# Side-chain edits in a minibinder against CsgE

A loop tryptophan, with an arginine immediately before it, was the most distinctive residue of the binding site on CsgE, a curli production assembly/transport component from Salmonella typhi. From this loop the site extended across a phenylalanine-rich strand to a helix bearing both charged and aromatic side chains.

Target sequence: NEVEVEVPGLLTDHTVSSIGHEFYRAFSDKWESEYTGNLTINERPSARWGSWITITVNQDVIFQTFLFPMKRDFEKTVVFALAQTEEALNRRQIDQTLLSTSDLARDEF

Starting minibinder, 73 residues: SNEVTEETLQYYKDRIARLQAEEEYFSEERKLNLDEAKGYIFLLEIYLKQGYSQEIKKQLVEMAEDLLQEVEQ

Modelled complex:
């Protein structure tokens, strides 16, 4: 039961439009991360420049973009979202570790 | 060198402002391209403030440049 020993993180789809669901699907299909917490992909459709997408951790926005409706940049946007989200999560984890002073007793015995 | 900076942002804002001053003479297609370029530059400002990677910021600049060249043709 490899899955039960290492629980993967949850990726929650809060998109509403067809392009938003397409973004979620493309992101989800390619998302391979050691992050085990929850990520949520949110959408506000019909913003001035297309759908406004945010990726959040505990309501903190760690990535944001427009899905510009008429340009052929969709796949590049997904690729950059994956990379920036991973970088943001890594930075966030480092900051949390540095703030935890009780982590000095790491050794088992 | 080729880093995207606050000077890059200001350059595109100024270029957009000059084009916007003539917008009443644009075709509908040119107006739409100018508006979308504004969207990329809006994002660029956010990404500069949030410390996003140079690679994603260069992507935004490239998209804005392509659109603005079409507006200026």
């Amino acid at each position: 039961n490899e899955v039960e020993v290492e629980v993967p993180g949850l990726l929650t789809d809060h998109t509403v439009s067809s392009i938003g669901h397409e973004f979620y699907r493309a992101f989800s299909d390619k998302w391979e991360s050691e992050y085990t917490g929850n990520l949520t992909i949110n959408e506000r459709p019909s913003a001035r420049w297309g759908s406004w997408i945010t990726i959040t951790v505990n309501q903190d926005v760690i990535f944001q973009t427009f899905l510009f409706p008429m340009k052929r940049d969709f796949e590049k946007t997904v690729v950059f979202a994956l990379a920036q989200t991973e970088e943001a999560l890594n930075r966030r984890q480092i900051d949390q570790t540095l703030l935890s002073t009780s982590d000095l007793a790491r050794d088992e015995f | 060198s080729n880093e995207v900076t606050e000077e890059t942002l200001q350059y595109y804002k100024d270029r957009i402002a000059r084009l916007q001053a003539e917008e009443e003479y644009f075709s509908e297609e040119r107006k739409l391209n100018l508006d979308e370029a504004k969207g990329y530059i809006f994002l660029l400002e956010i990404y500069l403030k949030q410390g996003y990677s140079q690679e994603i910021k260069k992507q935004l600049v490239e998209m804005a440049e392509d659109l603005l060249q079409e507006v200026e043709q």

All complexes were modeled, and every outcome was predicted from them rather than measured. The binder met the target through its second helix, its third helix and the loop between them. Each round applied an edit to the current lead, the highest-ranked design up to that point.

## Round 1: E36K

Binder E36, in helix 2, rested against target F68. Reversing its charge with lysine had a large negative predicted effect. The variant could not be placed on the target with confidence, so its contacts offered no explanation.

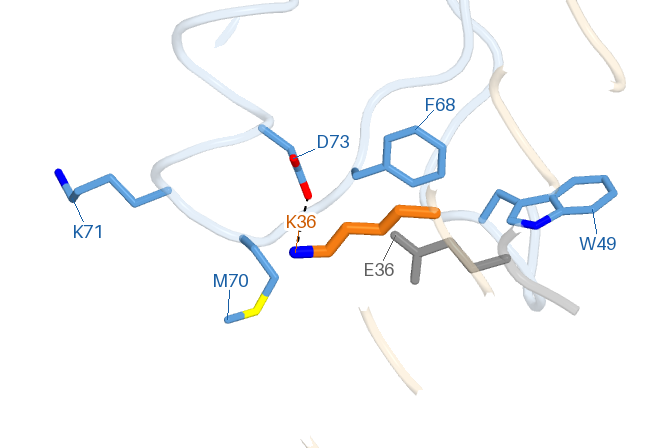
E36K, with the old side chain in gray, the new one in orange, and target W49, F68, M70, K71 and D73 in blue. Throughout, dashed lines are the polar contacts of just the one model drawn; the description keeps to bonds found in a majority of the models.

## Round 2: Y52E

In the binder's loop, Y52 lay against target F63 and Q84 and hydrogen-bonded to the backbone and side chain of Q64. With glutamate here, the design ranked far lower. No reliable binding arrangement emerged, plausibly because glutamate could reproduce neither the ring's packing nor the reach of its hydroxyl.

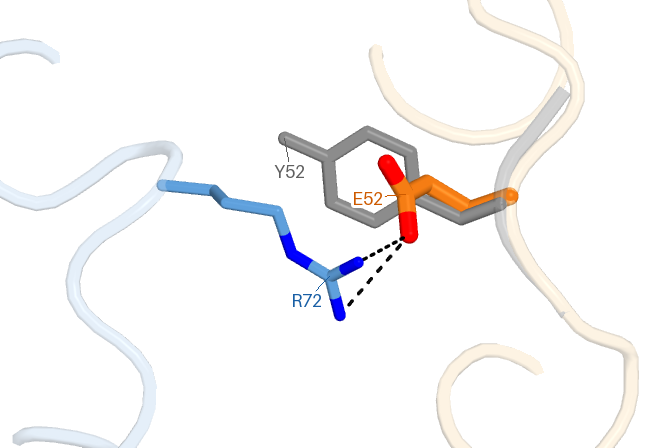
Y52E in overlaid binder models, with target R72.

## Round 3: G39E

G39 of binder helix 2, which only grazed target W49 and F68, became glutamate. The edit was predicted to impair binding severely. The binder took up a different position, with E39 brushing target W52 and Q64, which suggested that the original arrangement could not accommodate the added bulk or charge.

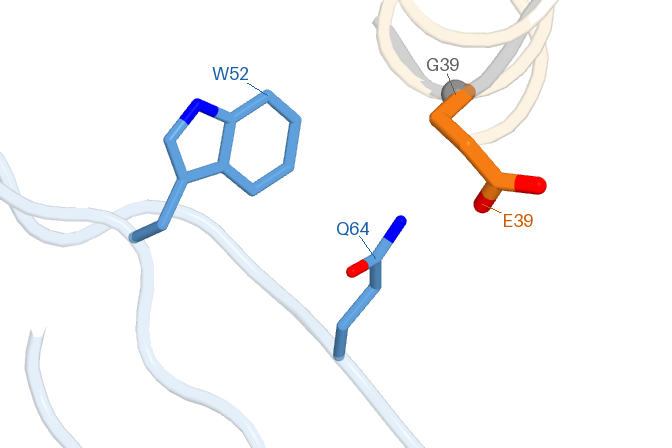
G39E in overlaid binder models, with target W52 and Q64.

## Round 4: D35Y

Binder D35, in helix 2, formed a salt bridge with target R48 and hydrogen-bonded to W49 through both backbone and side chain. Tyrosine in its place was predicted to diminish binding greatly.

Y35 packed against both target residues and hydrogen-bonded to their backbones, and binder I46 gained contact with target W52. However, the salt bridge disappeared, as did the bond from binder Y52 to the target Q64 side chain. Extra packing apparently could not replace the charge pairing, perhaps because it left R48 facing the nearby positive charge of binder K38 uncompensated.

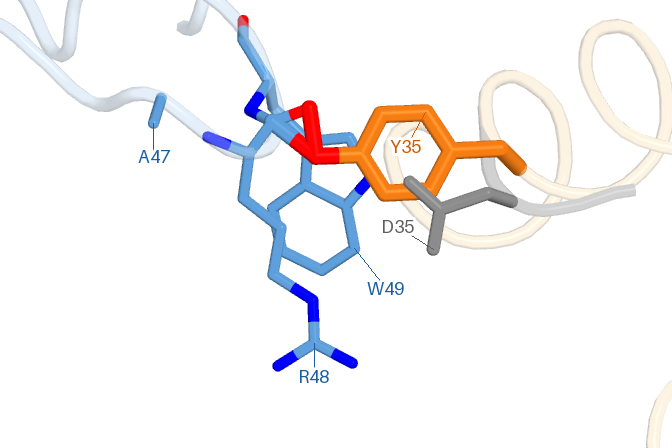
D35Y beside target A47, R48 and W49.

## Round 5: F42L

The ring of binder F42, in helix 2, sat against target W49 and F66. Exchanging it for leucine gave a design that ranked lower. L42 kept both partners, but neighboring L43 lost its contact with target F66. A broad, flat ring probably fitted this aromatic patch better than a smaller, branched side chain.

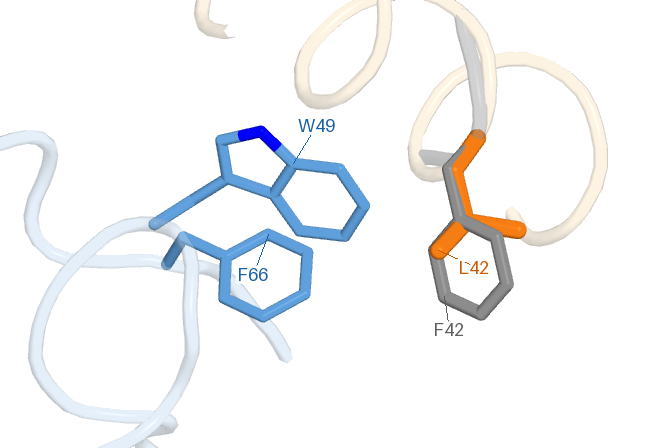
F42L with target W49 and F66.

## Round 6: Q50H

Histidine replaced Q50, which lay late in binder helix 2 and made only glancing contact with target Q64. The predicted effect was about neutral, and the starting design remained the current lead. H50 was just as peripheral, consistent with a tolerant position. Elsewhere, binder E70 gained a salt bridge to target R72, while binder D35 lost its side-chain hydrogen bond to W49.

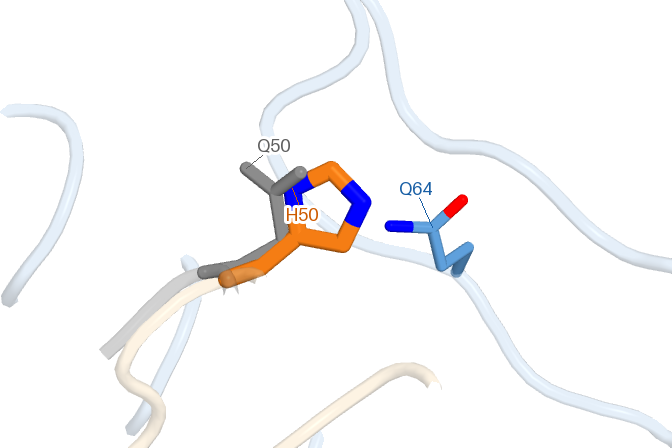
Q50H near target Q64.

## Round 7: I46S

Binder I46, a helix 2 residue packed against target Q64, was changed to serine. The predicted effect was strongly negative. The binder docked differently, with S46 against target F80. A small polar residue may have lacked the nonpolar bulk that seated this helix on the target strand.

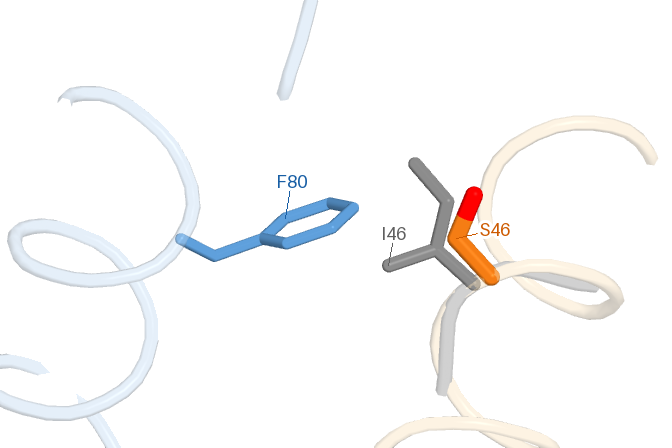
I46S in overlaid binder models, with target F80.

## Round 8: G39D

Aspartate was placed at binder G39, where helix 2 skimmed target W49 and F68. This variant ranked far lower than the current lead. D39 met target W52 in an altered binding arrangement, so an acid shorter than glutamate seemed no easier to accommodate.

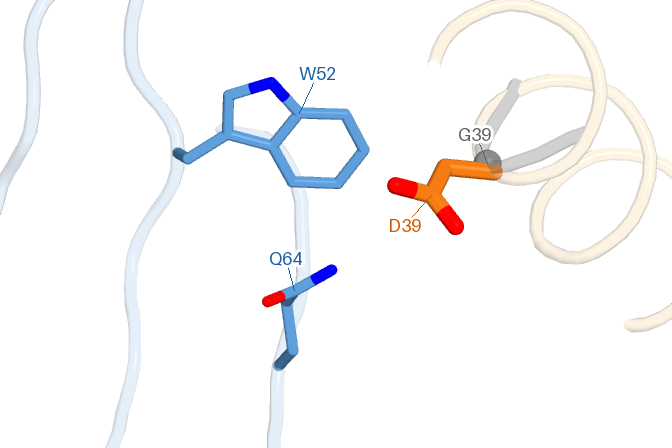
G39D in overlaid binder models, with target W52 and Q64.

## Round 9: G39I

The same glycine, lightly touching target W49 and F68, was changed to nonpolar isoleucine. Binding was predicted to diminish sharply, and the model gave no trustworthy placement. Since isoleucine is uncharged, charge alone was unlikely to explain this position's sensitivity.

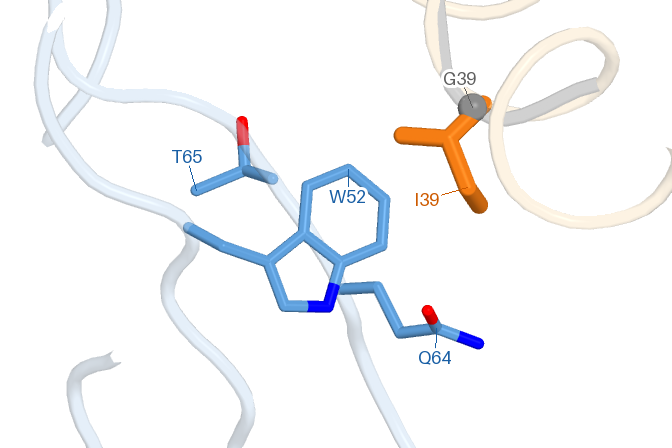
G39I in overlaid binder models, with target W52, Q64 and T65.

## Round 10: G39M

Methionine offered a flexible, unbranched side chain at binder G39, next to target W49 and F68. Its predicted effect was also strongly negative, and the binder's position was uncertain. Taken together, the edits here suggested that helix 2 approached the target too closely to admit these side chains, whatever their polarity. The starting design was still the current lead.

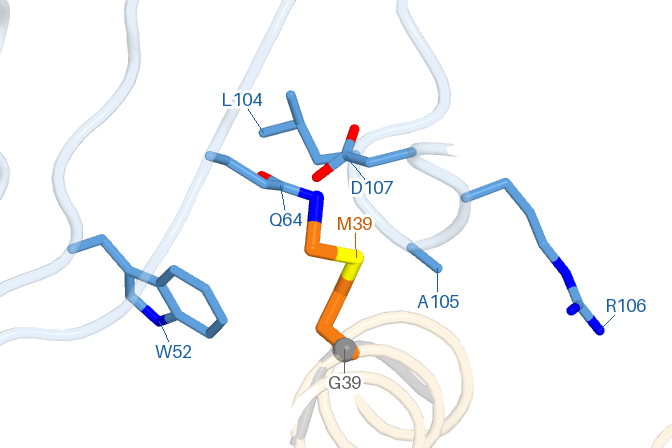
G39M in overlaid binder models, with target W52, Q64 and L104 through D107.

## Round 11: M63W

In binder helix 3, M63 leaned on target D73. With tryptophan here, the design ranked slightly higher and became the current lead.

W63 lay against target K76 and F80. Binder Y40 also gained a hydrogen bond to K76, while binder I46 and Y47 picked up packing against target W52 and F80, respectively. The indole probably suited a phenyl ring and lysine's hydrocarbon stem somewhat better than methionine had suited an aspartate.

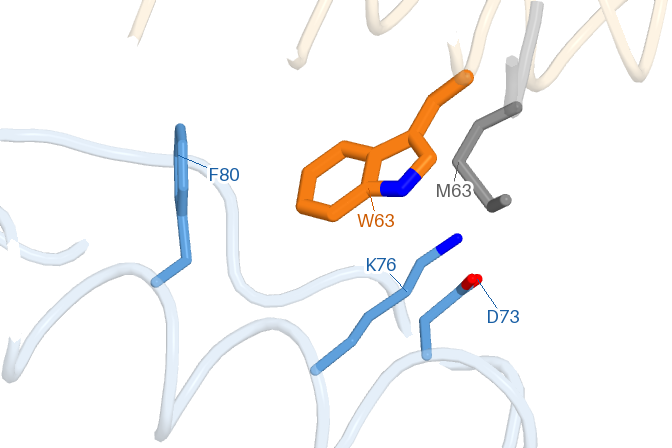
M63W with target D73, K76 and F80.

## Round 12: L32I

L32 of binder helix 2 had no consistent contact with the target. Replacing it with its isomer isoleucine was predicted to improve binding, making L32I+M63W the current lead. I32 packed against target M70. Branching closer to the backbone may have put nonpolar surface where the methionine could reach it.

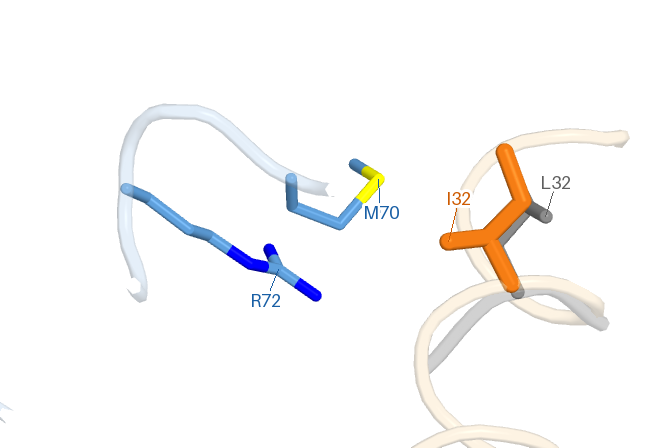
L32I with target M70 and R72.

## Round 13: Y40F

Binder Y40, in helix 2, contacted target F68 and hydrogen-bonded to K76. Changing it to phenylalanine, which removed only the hydroxyl, was predicted to impair binding greatly. The binder shifted, bringing F40 against target W49, W52 and F66. The hydroxyl, which had bonded to target D73 in the starting design, may have helped orient the ring toward the target helix.

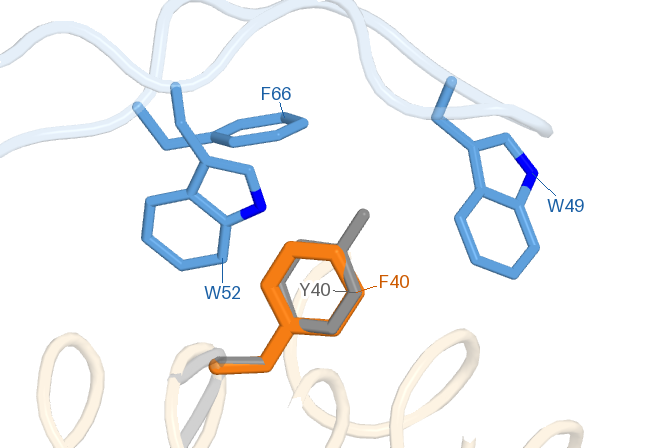
Y40F in overlaid binder models, with target W49, W52 and F66.

## Round 14: E36K

In the current lead, binder E36 touched target F68, formed a salt bridge with R72 and lay near the like-charged D73. On this background the lysine variant ranked lower and was set aside.

K36 packed against target F68 and M70 and exchanged electrostatic partners, pairing with D73 while approaching the positive R72. Binder N33 lost its hydrogen bond to R72, although binder Y52 gained one to the backbone of target I62. Complementing R72 appeared more valuable than complementing D73, in keeping with the direction of round 1.

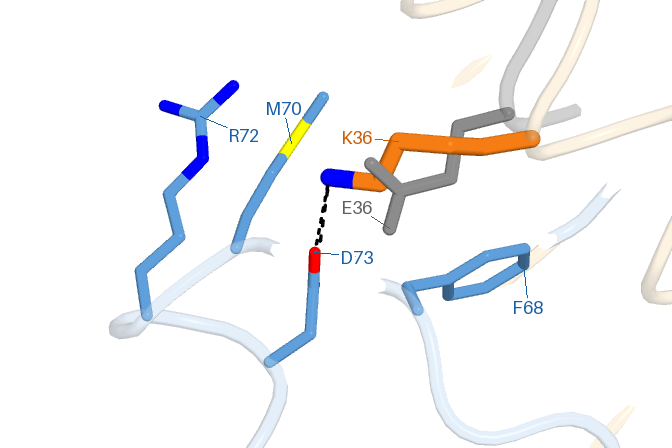
E36K among target F68, M70, R72 and D73.

## Round 15: N33W

Tryptophan replaced binder N33, the helix 2 residue hydrogen-bonded to target R72. The predicted effect was negative, leaving the current lead unchanged.

W33 found no stable partner, and binder I32 separated from target M70. Binder E36 traded its F68 contact and R72 salt bridge for packing against target P69 and M70, while binder L43 gained contact with F68. The bulky ring seemed to unsettle its neighbors without contributing contacts itself.

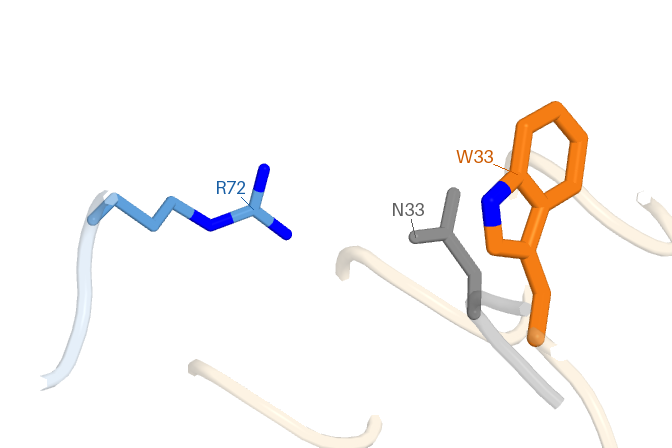
N33W with target R72.

## Round 16: I56A

Binder I56, in helix 3, lay against target F63, F80 and Q84. Trimming it to alanine was predicted to boost binding, and the edit was carried into the current lead.

A56 retained contact with F80 and Q84. Binder Y52 regained a hydrogen bond to the backbone of target Q64, while binder L43 lost contact with target W52. The smaller residue may have let the adjacent binder loop settle more comfortably against the target strand.

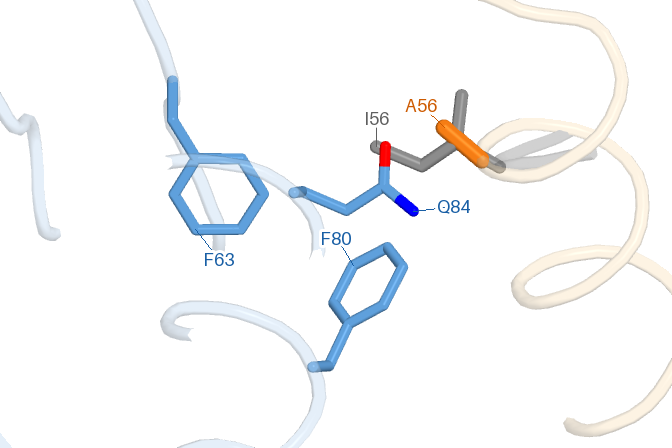
I56A with target F63, F80 and Q84.

## Round 17: N33W

With A56 in place, binder N33 still hydrogen-bonded to target R72 and was again changed to tryptophan. The variant ranked about level with the current lead and was not kept.

W33 only brushed R72, binder I32 again lost target M70, and binder Q50 gained a hydrogen bond to target R106. Unlike in round 15, the salt bridge between binder E36 and R72 survived, which might explain the milder result.

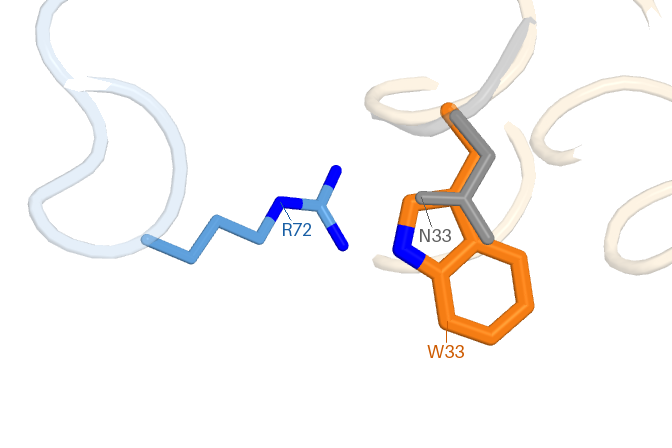
N33W alongside target R72.

## The design carrying L32I+I56A+M63W

The best design overall was L32I+I56A+M63W, which ranked far higher than the start and had a confidently predicted interface.

Final sequence: SNEVTEETLQYYKDRIARLQAEEEYFSEERKINLDEAKGYIFLLEIYLKQGYSQEAKKQLVEWAEDLLQEVEQ

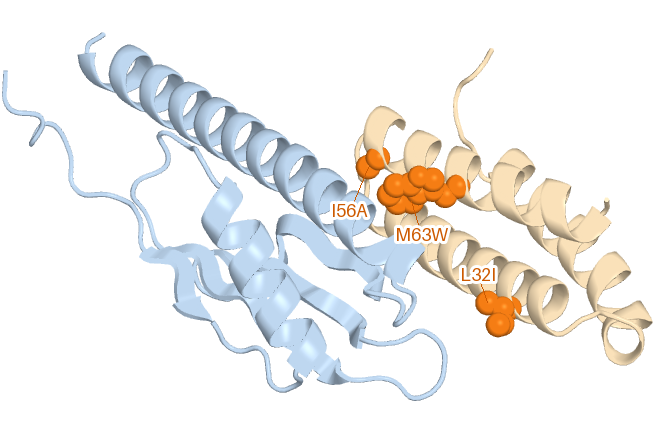
The whole final complex, with the target in pale blue, the binder in pale orange, and the side chains changed by L32I+I56A+M63W as orange spheres.

## What CsgE wanted from a binder

Along binder helix 2, the predictions favored acids at 35 and 36, opposite target R48 and R72, and glycine at 39, beside target W49 and F68. They also favored tyrosine at 40, an aromatic ring at 42 against target W49 and F66, and isoleucine at 32 against target M70. In the final model, binder L43, Y47 and Y52 engaged the target strand, with the tyrosines hydrogen-bonding to the Q64 backbone. The preferences for binder I46 and the Y40 hydroxyl rested on earlier rounds, since neither made a steady contact in that model.

Along binder helix 3, the predictions favored side chains sized to fit around target F80: a small one at 56 and, more modestly, a large aromatic at 63, with binder Q59 and L60 packing between them.

The changes to avoid were acidic or bulky residues at binder position 39, loss of the acid at 35 or 36, removal of the hydroxyl at 40 or the ring at 42 or 52, and a small polar residue at 46. Histidine at 50 offered no predicted advantage, and tryptophan at 33 was neutral at best.